Researcher: The target is SsrA-binding protein from the Patescibacteria group, a partner of tmRNA in rescuing stalled ribosomes.

Its sequence, possibly a single domain, is: MRIENKRAKFDYEVAETFEAGLILTGGEVKSIKAGQVNLTGARIIEKNGRLFVVGMSVPRYQFATDSEYDPGRIRELLFHKKEVTSILSKKQAHGLTLVALSAYNKGDLIKLEIGLVRGKKKYEKREQMKKRDEELALARRLKK

The starting design, a 70-residue minibinder, is: DLEDFLNQFEGDDFEIDAYTAEEFRQLFIARGLSPEAERLFAELREALDRGDEARARRLMRRLMRMARQQ

Computed backbone of the complex, before any changes:
């Protein structure tokens, strides 16, 4: 299973990626493994040398008993020793932005792909839109 | 594999971080996470956050014993 942040991949050029862990409940793990996760509009913030994802939506697992569940709760991103410092140093040195690119299984484990990215140039977005429009036009023709 | 995961923590002076601790917790969830195990994982995170390596290792060993008993 892999769920992509399509909006982020449209808006940004990816310079480097990193693998993050997430503190998840059993219900959240089940929801994400079923593909029930939305990364659209997710942001990454830094506080006191730690990284968090905001706006990552994980719907309540259908059979969960937790009545006070927040699908959009802030979740800390977990990295190996010194990785956060390295990521933040690269971000600052190159004027990059951190985004959440995908959520995926690594065996039985849930991971989040984090990217150091920069905004795409206007002409790059136009070329990408043209290609998408051509693919949609072709798809409509093949539907006949 | 839980057994392959646990083998990396042999000896008295292994190191552990929050990333690896959460991997262990997710594997533990698949086998049934008891309230006691939940409390110990919370204590493990607190020990890691304050750099208390000796306590983190003790908590990790206790969690490993619990995991192998299931």
């Amino acid at each position: 299973m892999r769920i992509e942040n399509k909006r982020a991949k449209f808006d940004y050029e990816v310079a480097e990626t990193f693998e993050a862990g997430l503190i998840l409940t059993g219900g959240e793990v089940k929801s994400i493994k079923a593909g029930q996760v939305n990364l659209t509009g997710a942001r990454i913030i830094e506080k006191n040398g730690r990284l968090f994802v905001v706006g990552m939506s994980v719907p309540r697992y259908q059979f969960a008993t937790d009545s006070e569940y927040d699908p959009g709760r802030i979740r800390e991103l977990l990295f190996h020793k010194k990785e956060v410092t390295s990521i933040l140093s690269k971000k600052q040195a190159h004027g990059l932005t951190l985004v959440a690119l995908s959520a995926y299984n690594k065996g039985d484990l849930i991971k989040l792909e984090i990217g150091l990215v920069r905004g795409k140039k206007k002409y790059e977005k136009r070329e990408q839109m043209k290609k998408r429009d051509e693919e949609l036009a072709l798809a409509r023709r093949l539907k006949k | 594999d839980l057994e392959d995961f646990l083998n990396q923590f042999e000896g008295d002076d292994f190191e552990i971080d929050a990333y690896t601790a959460e991997e262990f917790r997710q594997l533990f969830i698949a086998r049934g996470l008891s309230p006691e195990a939940e409390r110990l994982f919370a204590e493990l995170r607190e020990a890691l956050d304050r750099g208390d390596e000796a306590r983190a290792r003790r908590l990790m060993r206790r969690l490993m014993r619990m995991a192998r008993q299931q």

What is the site like?

Modeller: It spans strands, loops and part of a helix, mixing nonpolar target residues such as I23, L78 and L109 with charged ones such as E19 and K111. The binder meets it mainly through its second helix. All structures and outcomes here are computed, with no experiment behind them.

Researcher: Is predicted binding diminished in the Y19H variant?

Modeller: Yes, diminished. Binder Y19 hydrogen-bonds to target E19 and K111 and rests against A20, G21, L78, F79 and H80. Histidine yields no reliable placement. Its smaller ring probably cannot both fill that space and reach the polar partners, so tyrosine stays.

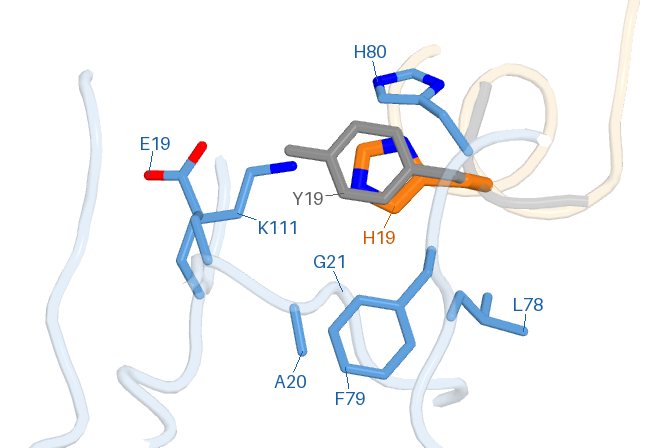
Y19H, with the old side chain in gray, the new in orange, and target E19, A20, G21, L78, F79, H80 and K111 in blue. In every panel, a dashed line is a polar contact in that particular model; the text goes by what most predictions agree on, which may be fewer bonds.

Researcher: Does I29E improve binding?

Modeller: No, it is predicted to be roughly neutral. Binder I29 lies against target G26, whereas glutamate only grazes T25 and G26. Binder Q26 also loses its hydrogen bond to the target I110 backbone. These losses seem tolerable, but the parent sequence, our best so far, stays as it is.

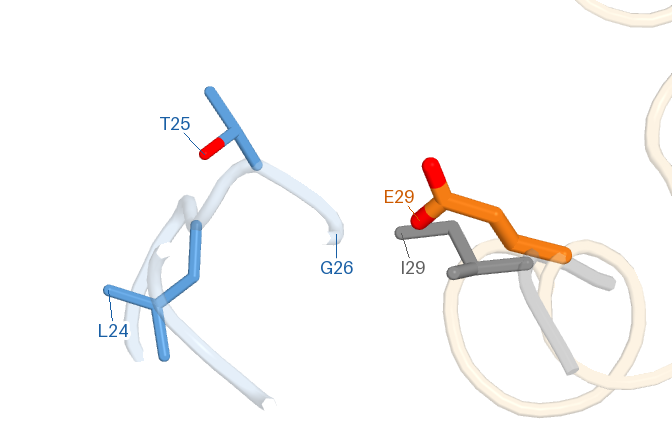
I29E beside target L24, T25 and G26.

Researcher: Does E23F leave binding unchanged?

Modeller: No, predicted binding drops sharply. Binder E23 touches target L109 and K111, forming a salt bridge with the lysine. With phenylalanine, the complex cannot be modelled confidently. A bulky, uncharged ring is probably a poor partner for that positive charge, and the change is dropped.

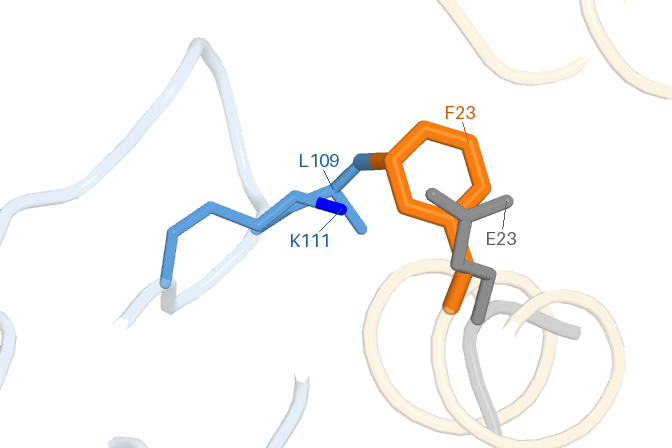
E23F beside target L109 and K111.

Researcher: What would you anticipate from E23D?

Modeller: A predicted improvement. Aspartate keeps the salt bridge to target K111 and the contact with L109, though it no longer packs against the lysine. Being one carbon shorter, it may hold the charge pair with less flexibility to lose. D23 joins the parent sequence.

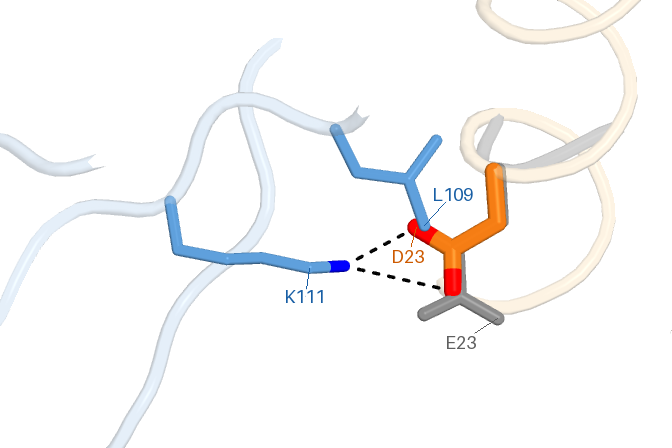
E23D beside target L109 and K111.

Researcher: Is binding gained or reduced with T20E?

Modeller: Neither, by prediction. Threonine and glutamate both just brush target H80, so the added charge apparently finds no useful partner. The parent sequence keeps T20.

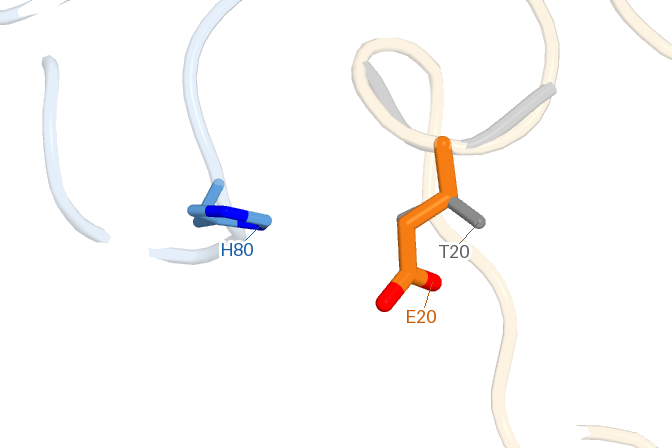
T20E near target H80.

Researcher: Does Y19Q make the binder stickier?

Modeller: No, it is predicted to be far less sticky. Glutamine keeps contact with target L78, F79 and H80 and hydrogen-bonds to K111 and the L78 backbone, while binder A18 gains contact with L78. But the bond to target E19 goes, as does packing against A20, G21 and K111. The new contacts seem a poor substitute for a broad ring, and Y19 stays.

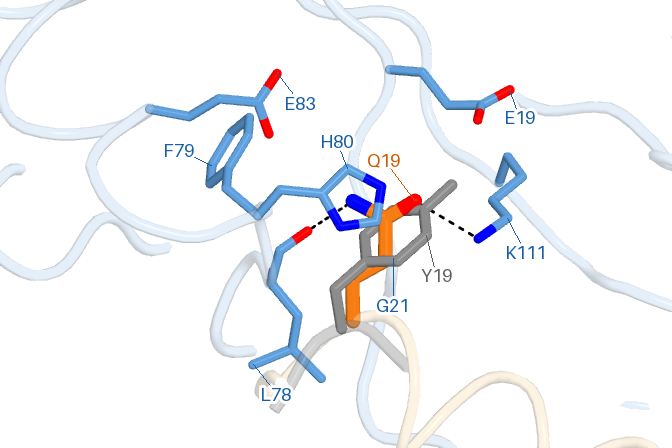
Y19Q among target E19, G21, L78, F79, H80, E83 and K111.

Researcher: Is binding diminished with Y19F and D23E together?

Modeller: Yes, predicted binding is diminished. Phenylalanine preserves the ring's packing but, lacking a hydroxyl, loses the hydrogen bonds to target E19 and K111. Binder E23 keeps the salt bridge and again lies along target K111. The hydroxyl may matter, but this step also undoes the favorable E23D, so the blame cannot be assigned. Neither change is kept.

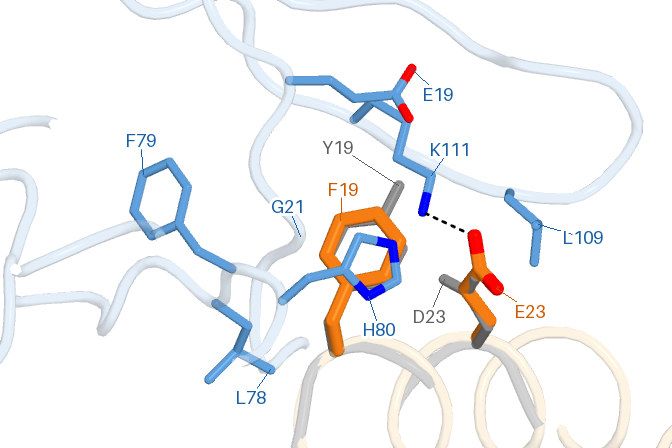
Y19F and D23E with target E19, G21, L78, F79, H80, L109 and K111.

Researcher: Does F28M improve binding?

Modeller: Yes, in the prediction. Neither side chain makes lasting contact with the target, so the contacts do not explain the gain. Methionine might alter how the second helix settles against the rest of the binder. M28 is carried forward with D23.

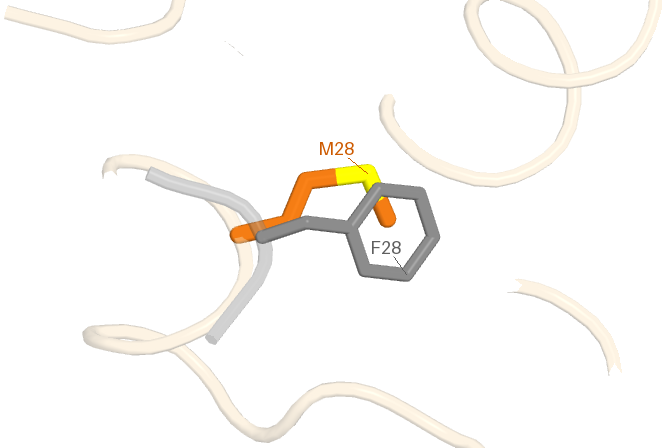
F28M, with no target residue near enough to be drawn.

Researcher: Does E22W leave binding unchanged?

Modeller: No, modelled binding goes up. Binder E22 touches target L22, I23 and L78 and hydrogen-bonds to the L24 backbone; tryptophan keeps only I23 and L78. Meanwhile binder D17 settles against target H80, and binder Q26 gains contact with target L109 while losing its bond to the L22 backbone. A large ring may cover the nonpolar I23 and L78 better than a carboxylate, which is costly to bury. W22 enters the parent sequence.

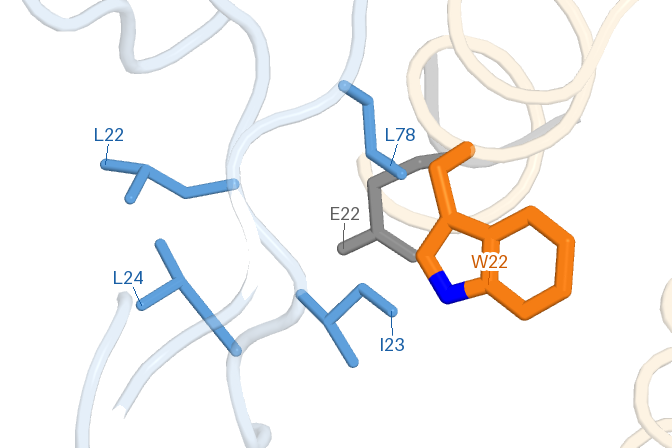
E22W beside target L22, I23, L24 and L78.

Researcher: What outcome would you expect from L27R?

Modeller: A steep decline in predicted binding. Binder L27 rests on target L109, whereas arginine finds no stable partner. Binder D23 also loses both its L109 contact and its salt bridge to target K111, and binder W22 shifts from target I23 to G21 and L22. That suggests the leucine helps hold the helix in position, and it stays.

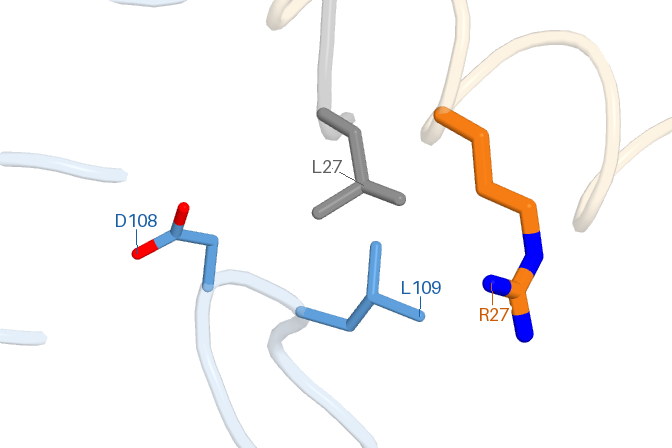
L27R near target D108 and L109.

Researcher: Is binding gained or reduced with A30L?

Modeller: Neither; the prediction is about the same. Alanine has no consistent target contact, while leucine reaches target K33. Touching a flexible lysine may simply be worth little, and the change is not adopted.

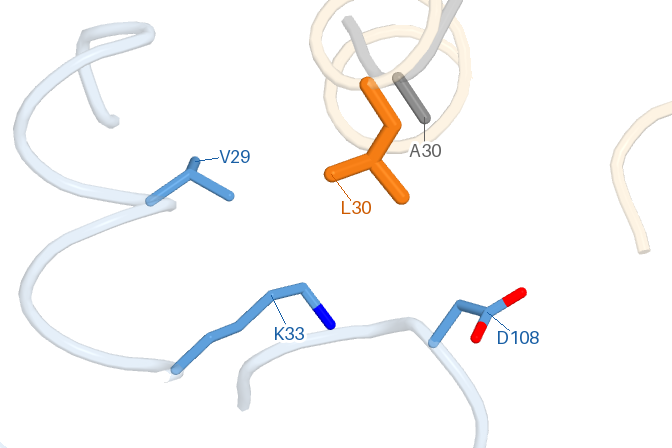
A30L near target V29, K33 and D108.

Researcher: Do R25Y and E53Y together make the binder stickier?

Modeller: No, less sticky as modelled. Binder R25 hydrogen-bonds to the target L24 backbone, and tyrosine there holds no contact. In the binder's fourth helix, E53Y trades a salt bridge with target K81 for simple packing. Binder I29 also leaves target G26. Either lost polar interaction could contribute; this step cannot separate them, and both changes are dropped.

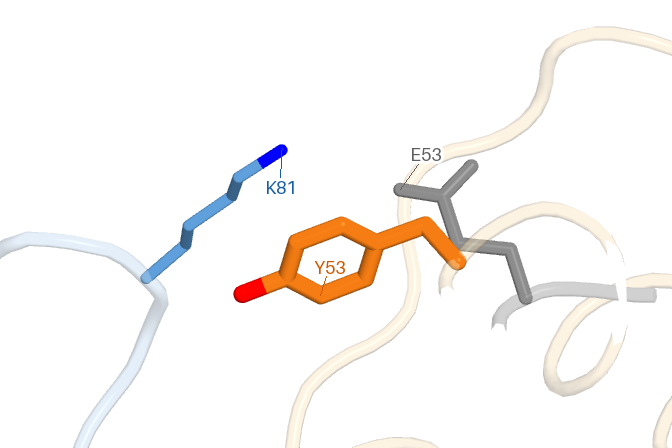
E53Y beside target K81.

Researcher: Is binding diminished in the E15D variant?

Modeller: No, it is predicted to be undiminished, though no better. Neither acid at this binder loop position engages the target steadily, which may be why length matters little. E15 stays.

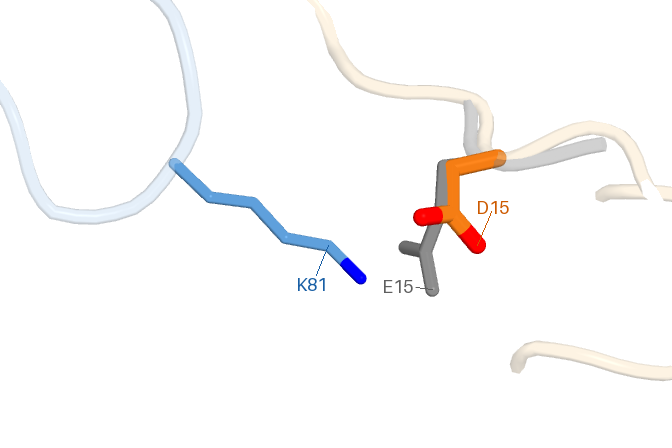
E15D with target K81.

Researcher: Does R25M improve binding?

Modeller: No, it makes predicted binding worse. Methionine cannot donate arginine's hydrogen bond to the target L24 backbone and finds no lasting contact instead. Binder Q26 loses its bond to target I110, and binder I29 leaves target G26. New contacts, from binder D17 to target K81 and binder W22 to target L22 and L24, apparently fail to compensate. Both replacements of R25 thus point to an anchoring role, and arginine is retained.

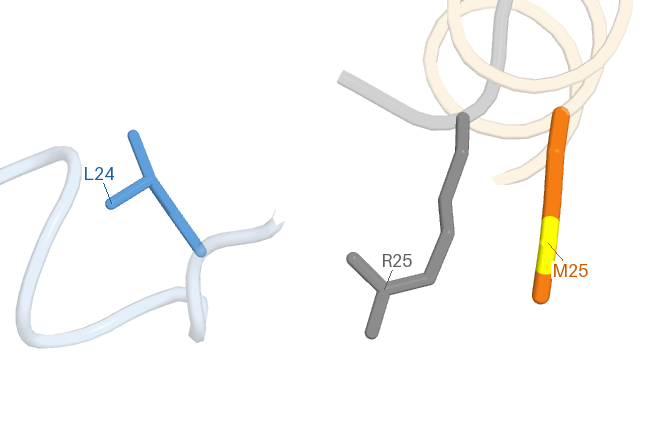
R25M beside target L24.

Researcher: Do T20Y and A30G together leave binding unchanged?

Modeller: No, computed binding goes up. Binder Y20 lies against target H80, which threonine only skims, while position 30 still has no regular contact. Binder Y19 loses its contact with target G21. Tyrosine against the histidine ring is a plausible source of the gain, but neither change appears alone, so the credit belongs to the pair. Both are kept.

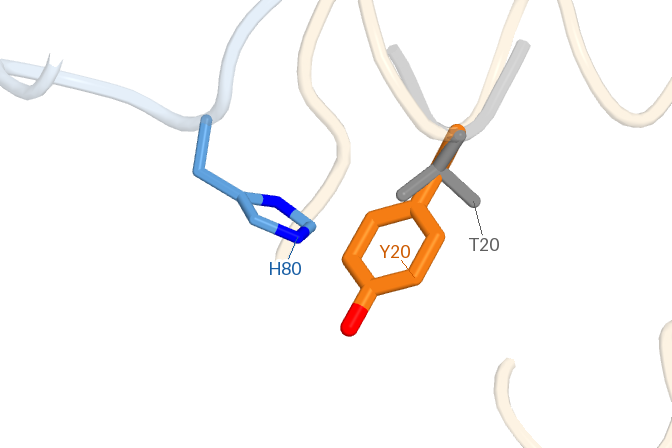
T20Y beside target H80.

Researcher: What would you anticipate from Y19M with W22L?

Modeller: A predicted decline. Binder M19 touches target A20, G21, F79 and H80 and forms a backbone-to-backbone hydrogen bond with F79, but loses L78 and the bonds to E19 and K111. Leucine at binder position 22 contacts target G21, L22, I23 and L78. Touching more residues there may not make up for two missing rings and a hydroxyl, though the changes cannot be judged separately. Neither is kept.

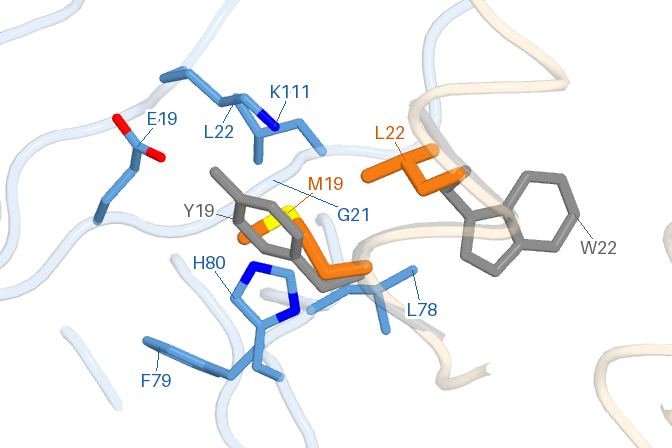
Y19M and W22L among target E19, G21, L22, L78, F79, H80 and K111.

Researcher: Which design is best overall?

Modeller: The one carrying T20Y, E22W, E23D, F28M and A30G. Its predicted binding is far better than the starting design's, and its interface is modelled with confidence.

Its sequence is: DLEDFLNQFEGDDFEIDAYYAWDFRQLMIGRGLSPEAERLFAELREALDRGDEARARRLMRRLMRMARQQ

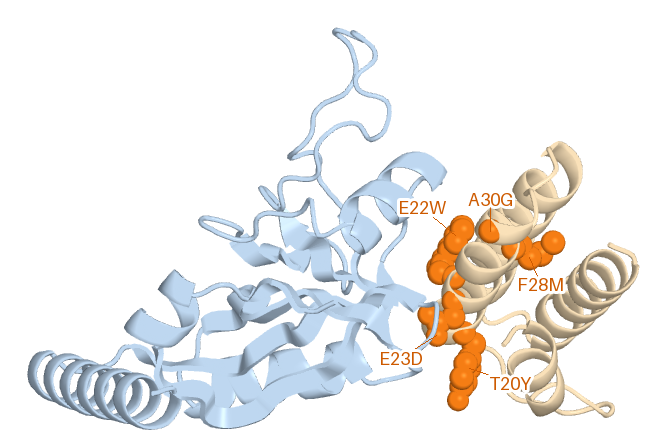
The final complex, with the target pale blue, the binder pale orange and side chains that differ from the start as orange spheres.

Researcher: What does this target want from a binder?

Modeller: The predictions favor a helix with tyrosine at 19, covering target L78, F79 and H80 while bonding to E19 and K111. They favor tryptophan at 22 over target I23 and L78, a short acid at 23 for target K111, arginine at 25 for the target L24 backbone, and leucine at 27 against target L109. Binder M28 is favored without a clear reason, and Y20 and G30 as a pair.

Around that core, binder Q26 bonds to the target I110 backbone and binder D17 to target H80 and K81. Binder R45, D49 and E53 form salt bridges with target E76, R50 and K81 respectively, though no step isolates these supporting residues.

The predictions argue against smaller polar residues at 19, a bulky uncharged ring at 23, arginine at 27, and removing the hydrogen-bond donor at 25.